Sequence variants of a nanobody designed against Yarrowia tubulin-specific chaperone A

Target, tubulin-specific chaperone A from Yarrowia (possibly a single domain): MPSQIKIKTSALGRLIKEEKLYKQETAEQAARVEKMKANGEDEYDIKKQIEVLKDTEQMVPVMRKKIDEMKASLEGILVSMRRILGGRLGGKVTPPLVLGMKLMKR

Starting binder, a 118-residue nanobody (VHH): QVQLVESGGGMVQPGGSLRLSCAASGFDVDIYNMSWVRRAPGKGPEWVSTIFVGLGRINYADSVKGRFTISRDNAKNTLYLQMNSLKPEDTALYYCAARRAPGPLLHWGQGTQVTVSS

Co-folded model of the target and the binder:
């Protein structure tokens, strides 16, 4: 159980990092395409870069979905643990999910 | 840990076929552009093929176009290279690699040897 939480938290962190990088790459690629158009570069070369932009752009919602799924998985584990601990300790424990969500904020 | 492990290499006669596998762990193969790169004896690395994120667009080097097929199985988290009509010049150490496009190479494996000789 603890190692599963550690593994999933690390995977979640990686997914969040990749989402940020795909957002940055989308902005950079969009600027590159606009610069190529302004410079009058070859239409075929521009079209190929637009394809890259579309692929990169669609990865942002893909990463968000993977992040949401990992959060839900981790939340399920943490809720289960809180229920067990709350029954034994009287319920004065800070919810691990609230702490975990604070650590995962953008 | 992030890891890419290639397999399926070996010795094969000219005209033969071989299927390489690249098993990924620590990340999903559909979040990066996945490539095959090869290194022939005494030569530098040569790009072979890429399958892109998103719609899964595919590009091949001219030297392998029509003979090699790259594919991805997301359920097994594995990249494949089907190599047909093999030639002696295809002899090389074959690596799979992951990169965010555009960007630097993020991950690569140790390679699997393909030897095409009679």
């Amino acid at each position: 159980m603890p190692s599963q939480i550690k593994i999933k938290t690390s995977a979640l962190g990686r997914l969040i990092k990749e989402e940020k990088l795909y957002k940055q790459e989308t902005a950079e690629q969009a600027a590159r395409v606009e610069k190529m158009k302004a410079n009058g570069e070859d239409e075929y070369d521009i079209k190929k870069q637009i394809e890259v932009l579309k692929d990169t752009e669609q990865m942002v919602p893909v990463m968000r979905k993977k992040i949401d799924e990992m959060k839900a998985s981790l939340e399920g584990i943490l809720v289960s643990m809180r229920r067990i601990l709350g029954g034994r300790l009287g319920g004065k424990v800070t919810p691990p999910l609230v702490l975990g969500m604070k650590l995962m904020k953008r | 840990q992030v890891q890419l492990v290639e397999s399926g290499g070996g010795m094969v006669q000219p005209g033969g076929s071989l299927r390489l596998s690249c098993a990924a762990s620590g990340f999903d193969v559909d979040i990066y552009n996945m490539s095959w790169v090869r290194r022939a004896p005494g030569k530098g690395p040569e790009w072979v093929s890429t399958i892109f994120v998103g719609l899964g667009r595919i590009n091949y080097a001219d030297s392998v176009k029509g003979r090699f097929t790259i594919s991805r199985d997301n359920a097994k988290n594995t990249l494949y290279l089907q190599m047909n009509s093999l030639k002696p010049e295809d002899t090389a150490l074959y690596y799979c690699a992951a990169r965010r496009a555009p960007g630097p190479l993020l991950h690569w494996g140790q390679g699997t040897q393909v030897t095409v000789s009679s």

The site is a helical surface where charged residues accompany a nonpolar patch formed by target Tyr22, Met59 and Met63. In CDR1 of the starting binder, Ile31 rests against target Met59, Met63 and Lys66 and makes a backbone hydrogen bond to target Tyr22. Binder Asp28 and Asp30 form salt bridges with target Lys66, while binder Tyr32 and the Gly26 backbone hydrogen-bond to target Glu18 and Arg14, respectively. In CDR2, Val53 lies against target Asp55 and Met59, and binder Arg57 pairs with that aspartate. In CDR3, Arg100 pairs with target Glu18 and lies along target Leu21, Tyr22 and Glu25.

All structures and binding effects described here are computed predictions, not measurements. Numbering is sequential along each chain rather than by an antibody scheme, and residues belong to the binder unless marked as the target's. Each variant is made from the baseline, the best design up to that point.

Variant 1, F52L with G54A in CDR2, is inferior to the starting design by the score. Phe52 only grazes target Asp55, as Gly54 does target Gln58 and Met59. The variant cannot be placed reliably on the target, and such light contacts do not explain why.

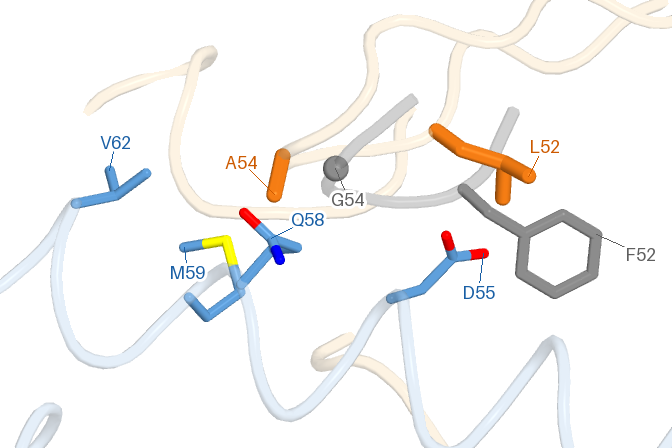
F52L and G54A near target Asp55, Gln58, Met59 and Val62, with old side chains gray, new ones orange and target residues blue. Dashes in these pictures mark polar contacts in a single prediction; the text follows the consensus of the predictions, so the two can differ.

Variant 2, V53A with L55N, is computed to be favorable. Ala53 gives up the valine's contact with target Asp55, stays against target Met59 and adds a backbone hydrogen bond to target Gln58. Position 55 trades a light touch on target Asp55 for one on Gln58, and binder Arg57 leaves target Glu51. A smaller residue at 53 may let the loop settle better, although neither mutation is tested alone. Both enter the baseline.

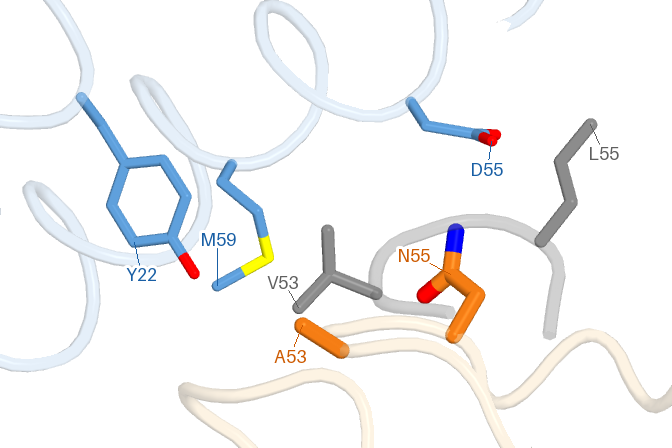
V53A and L55N with target Tyr22, Asp55 and Met59.

Variant 3, D28S in CDR1, is predicted to be tolerated, ranking about level with the baseline, which keeps Asp28. The salt bridge to target Lys66 dwindles to a marginal serine contact. That bridge appears dispensable, perhaps because binder Asp30 pairs with the same lysine.

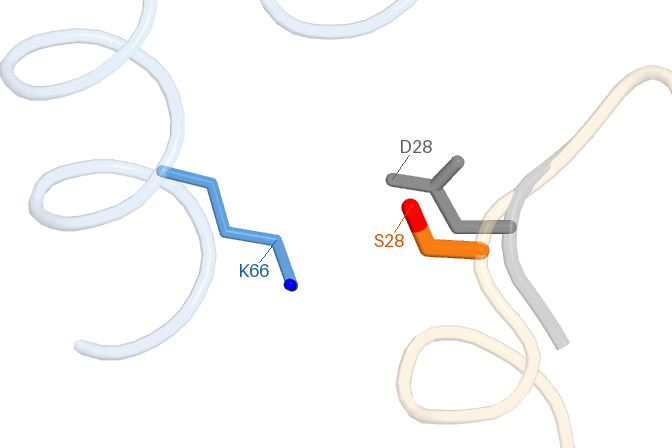
D28S beside target Lys66.

Variant 4, R100M with A101Q in CDR3, is predicted to be damaging. In the baseline, Arg100 bridges both target Glu18 and Glu25, and binder Ala101 makes a backbone hydrogen bond to target Thr56. No dependable pose emerges for the variant. Methionine is long and flexible but uncharged, so lost pairing with the glutamates is a plausible contributor.

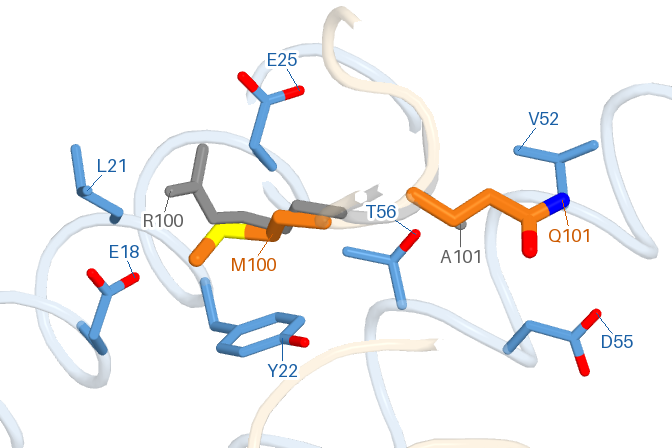
R100M and A101Q with target Glu18, Tyr22, Glu25 and Thr56.

Variant 5, D30Y with G54R, is far inferior by the score. It removes the carboxylate that pairs with target Lys66 and puts a long cation where glycine skims target Gln58, Met59 and Val62. Either the lost charge pair or crowding could be responsible, but the modelled complex is too uncertain to tell.

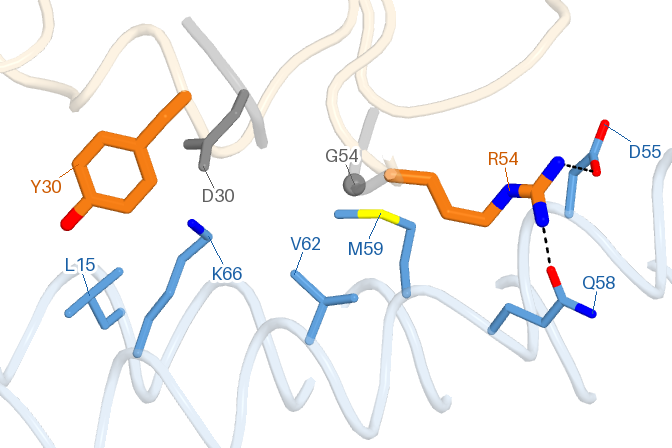
D30Y and G54R with target Gln58, Met59, Val62 and Lys66.

Variant 6, R57Y with A101N, is computed to be strongly unfavorable. Tyrosine cannot reproduce the salt bridge from Arg57 to target Asp55, and asparagine adds a polar group where the Ala101 backbone bonds to target Thr56. Without a trustworthy pose, the share of each mutation is unresolved.

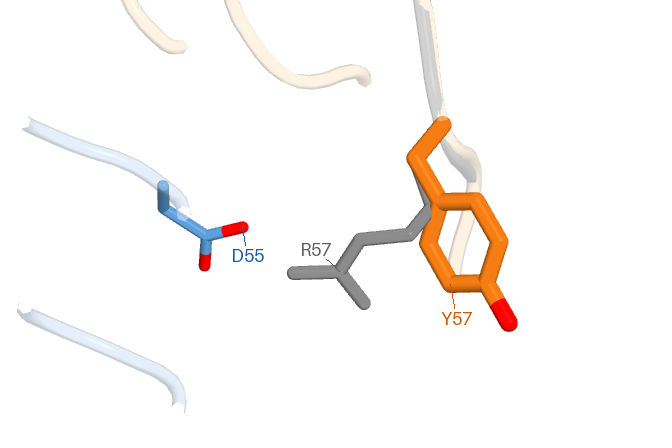
R57Y near target Asp55, with the variant overlaid on the baseline pose.

Variant 7, F27L with P102V, is far superior by the score. Pro102 lies against target Val52 and Thr56, whereas the valine keeps the threonine contact and reaches target Glu25 and Gln29. Leu27 brushes target Arg14, where phenylalanine has no persistent contact, and binder Asp28 loses its bridge to target Lys66. Replacing proline may free the loop to seat a compact branched side chain, though an effect of Leu27 on CDR1 shape is also possible. Both mutations are carried forward.

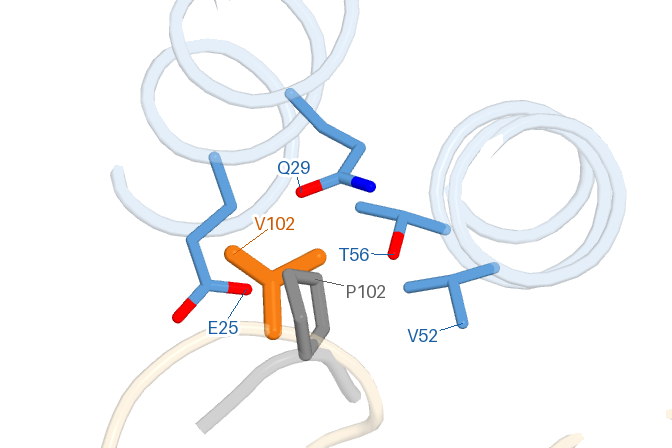
P102V among target Glu25, Gln29, Val52 and Thr56.

Variant 8, I31H with R100G, is predicted to be severely damaging. Baseline Ile31 contacts target Glu18, Met59, Met63 and Lys66, and the more polar histidine probably suits the methionines less well. Glycine meanwhile removes the whole side chain that links target Glu18 and Glu25. The variant has no reliable placement.

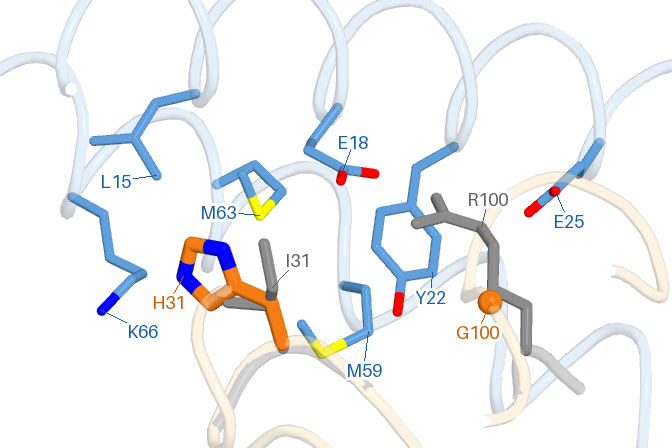
I31H and R100G overlaid on the baseline pose, with target Glu18, Glu25, Met59 and Met63.

Variant 9, R100F alone, is computed to be highly unfavorable. The ring still lies against target Leu21 and Tyr22 and touches Glu18, but both salt bridges disappear. Packing also lapses between binder Tyr32 and target Glu18, and between binder Val102 and target Thr56. This single mutation suggests that nonpolar bulk cannot replace a positive charge between the two glutamates.

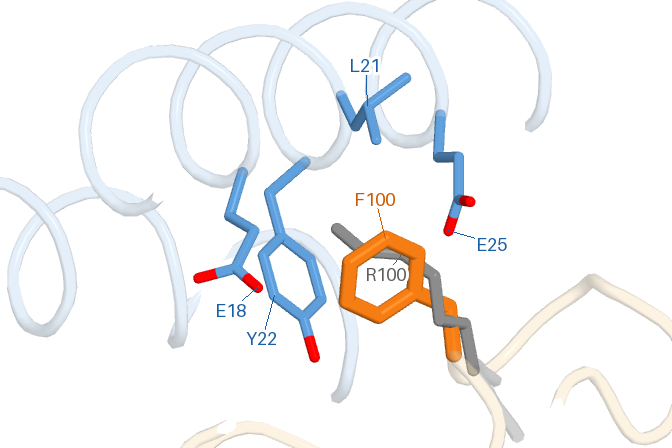
R100F with target Glu18, Leu21, Tyr22 and Glu25.

Variant 10, R57K with V102Q, is inferior by the score. Lys57 preserves the salt bridge to target Asp55. Gln102 stays against target Glu25 and Gln29, hydrogen-bonds to that glutamate's backbone, and exchanges target Thr56 for Val52. An added hydrogen bond thus does not ensure a gain, and the contacts do not clearly identify the costly mutation.

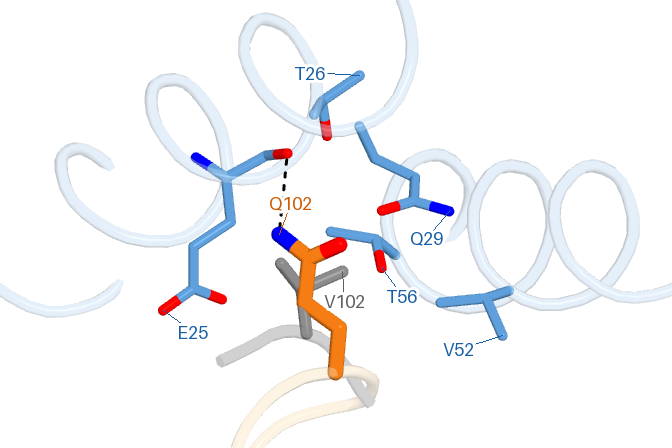
V102Q with target Glu25, Gln29, Val52 and Thr56.

Variant 11, D28Q with D30K, is predicted to be very damaging. In this baseline Asp28 pairs with target Arg14, and Asp30 with target Lys66. The mutations neutralize one charge and reverse the other, leaving no credible pose. Repulsion from these basic target residues is a reasonable inference.

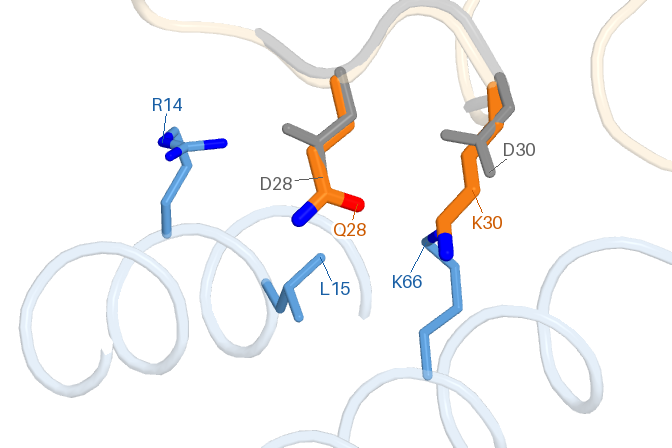
D28Q and D30K superposed on the baseline pose, near target Arg14, Leu15 and Lys66.

Variant 12, R100W with V102K, is much inferior by the score. Trp100 covers target Glu18, Leu21 and Tyr22 and hydrogen-bonds to Glu25, but forms no salt bridge. Lys102 replaces the valine's packing with a hydrogen bond to target Gln29. Binder Ile31 and Tyr32 no longer pack against target Glu18, although binder Asp28 regains target Lys66. The new hydrogen bonds apparently fail to repay the lost charge pairs and packing.

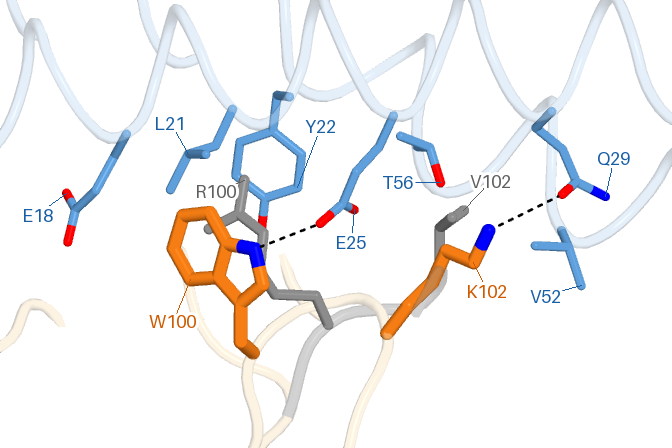
R100W and V102K with target Glu18, Tyr22, Glu25 and Gln29.

Variant 13, D28I with G54L, is computed to be unfavorable. Ile28 meets target Leu15 in place of the bridge to target Arg14, and Leu54 presses on target Gln58 and Met59, where glycine scarcely reaches the methionine. Binder Ile31 loses target Met59 and gains Leu15, while binder Val102 adds target Val52. Leu54 may compete with Ile31 for the methionine, but the lost bridge could also matter.

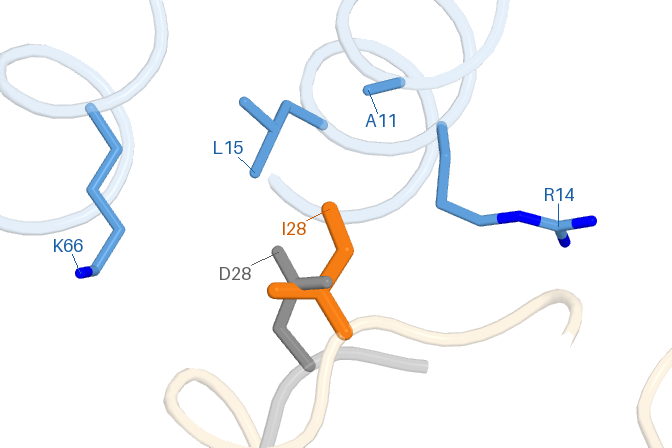
D28I with target Ala11, Arg14, Leu15 and Lys66.

Variant 14, F52I, is predicted to be tolerated, with essentially no change, and is not carried forward. Phe52 has no lasting contact in this baseline, whereas isoleucine rests on target Asp55. Binder Asn55 gains packing with target Gln58, and binder Arg57 gains packing and a salt bridge with target Glu51. Binder Val102 loses target Thr56, which may offset these additions.

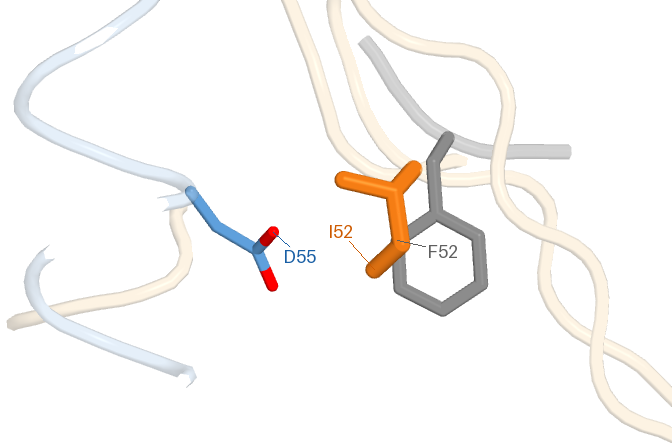
F52I beside target Asp55.

Variant 15, A101Y, is predicted to be advantageous. Alanine only skims target Val52, Asp55 and Thr56, while tyrosine packs against target Asp55, Thr56 and Met59. The gain belongs to this mutation alone, probably because the ring fills underused space where polar and nonpolar surfaces meet. Tyr101 joins the baseline.

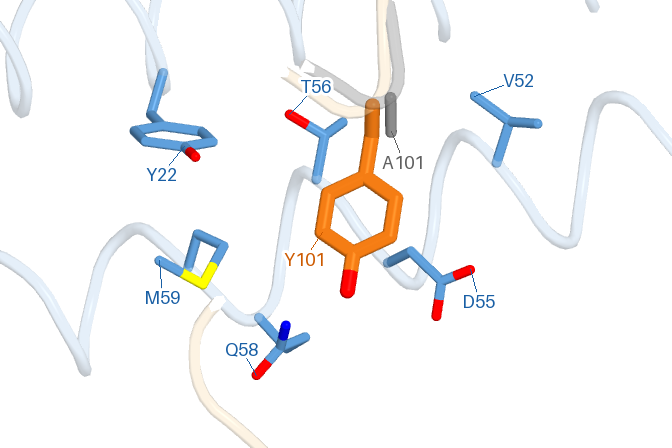
A101Y with target Val52, Asp55, Thr56 and Met59.

Variant 16, A53V with Y101H, is far inferior by the score. Val53 contacts target Met59 just as alanine does. His101 hydrogen-bonds to target Asp55 and touches Val52, but lacks the tyrosine's packing on target Thr56 and Met59. Binder Val102 loses target Gln29 and Thr56, and binder Asp28 loses target Arg14. The smaller, more polar ring may seat CDR3 less well, though Val53 could contribute.

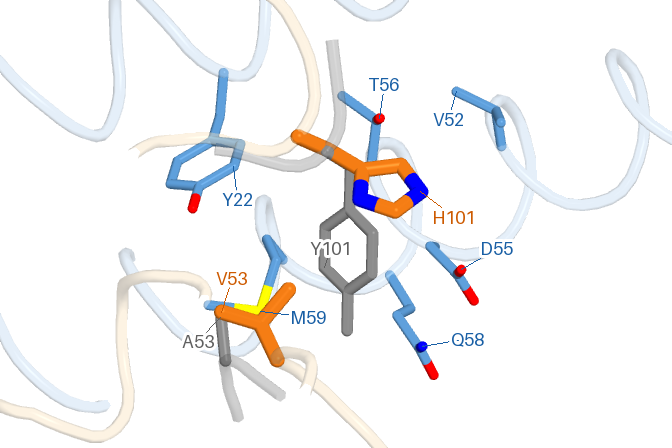
A53V and Y101H with target Val52, Asp55, Thr56 and Met59.

Variant 17, G26W with A53Y, is computed to be strongly unfavorable. Trp26 reaches target Ile7, where glycine grazes target Arg14. Tyr53 keeps target Met59, adds Tyr22 and Asp55, and hydrogen-bonds to target Thr56. The binder shifts, however: Asp28 moves from target Arg14 to Lys66, Arg57 meets target Glu51, Ile31 loses target Glu18, and Tyr101 loses target Thr56. The large rings seem to win their contacts by disturbing the existing fit.

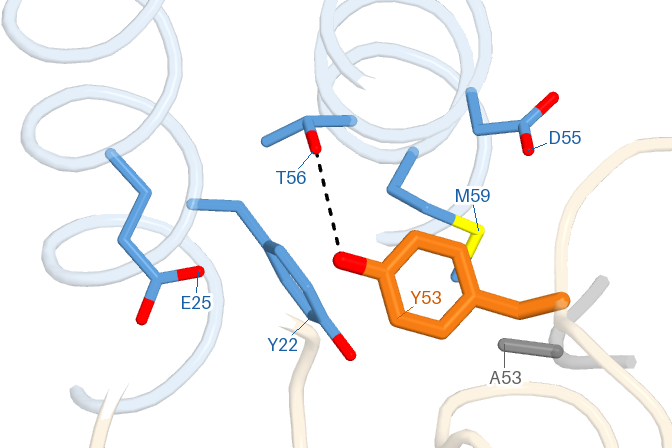
A53Y with target Tyr22, Asp55, Thr56 and Met59.

Variant 18, R100M with Y101H, is predicted to be severely damaging. Met100 lies along target Glu18, Leu21 and Tyr22 without arginine's salt bridges, and His101 makes only glancing contact with target Tyr22, Glu25 and Thr56. Binder Val102 again loses target Gln29 and Thr56, and binder Asp28 loses target Arg14. CDR3 appears to forfeit charge pairing and packing together.

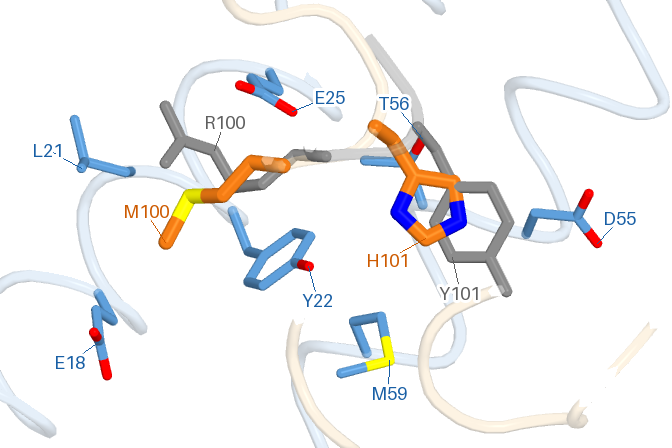
R100M and Y101H with target Glu18, Tyr22, Glu25, Thr56 and Met59.

Variant 19, Y101L with V102L, is much inferior by the score. Leu101 keeps target Asp55 and Thr56 but exchanges target Met59 for Tyr22, and Leu102 keeps target Glu25 and Gln29 but not Thr56. The pose moves, costing Arg100 its packing on target Glu25 and Asp28 its bridge to target Arg14. Shape therefore seems to matter here beyond hydrophobicity alone.

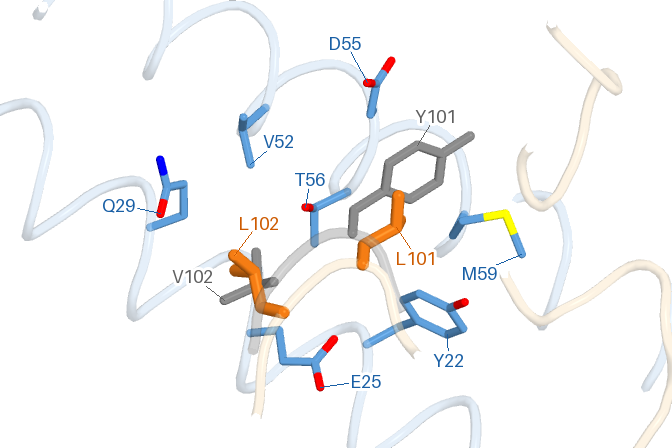
Y101L and V102L with target Tyr22, Glu25, Gln29, Thr56 and Met59.

The best design overall is variant 15, which carries F27L, V53A, L55N, A101Y and P102V. It is far superior to the starting design by the score, and its interface is predicted with moderate confidence.

Its sequence: QVQLVESGGGMVQPGGSLRLSCAASGLDVDIYNMSWVRRAPGKGPEWVSTIFAGNGRINYADSVKGRFTISRDNAKNTLYLQMNSLKPEDTALYYCAARRYVGPLLHWGQGTQVTVSS

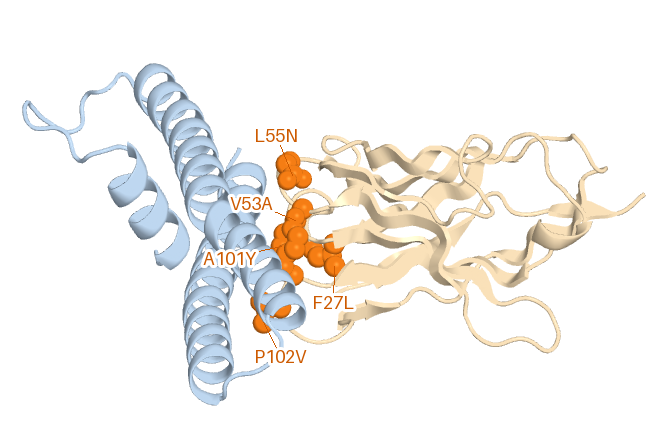
The whole final complex, with the target pale blue, the binder pale orange and side chains that differ from the start as orange spheres.

The predictions favor a binder that covers this target's methionine patch and matches the charges around it. In CDR3 they favor Arg100 between target Glu18 and Glu25, Tyr101 across target Asp55, Thr56 and Met59, and a compact Val102 against target Glu25, Gln29 and Thr56. In CDR1 they favor nonpolar Ile31 on target Met59 and Met63, Tyr32 hydrogen-bonded to target Glu18, and acidic Asp30 facing target Lys66. Asp28 pairs with target Arg14, although serine is tolerated there in an earlier baseline. In CDR2 they favor small residues at 53 and 54 and Arg57 opposite target Asp55, while position 52 accepts phenylalanine or isoleucine. Single mutations support the preferences for Arg100 and Tyr101, whereas the other preferences rest on paired mutations or modelled contacts. The predictions argue against removing the charge at 30, 57 or 100, enlarging 53 or 54, and adding contacts at the expense of the CDR3 fit.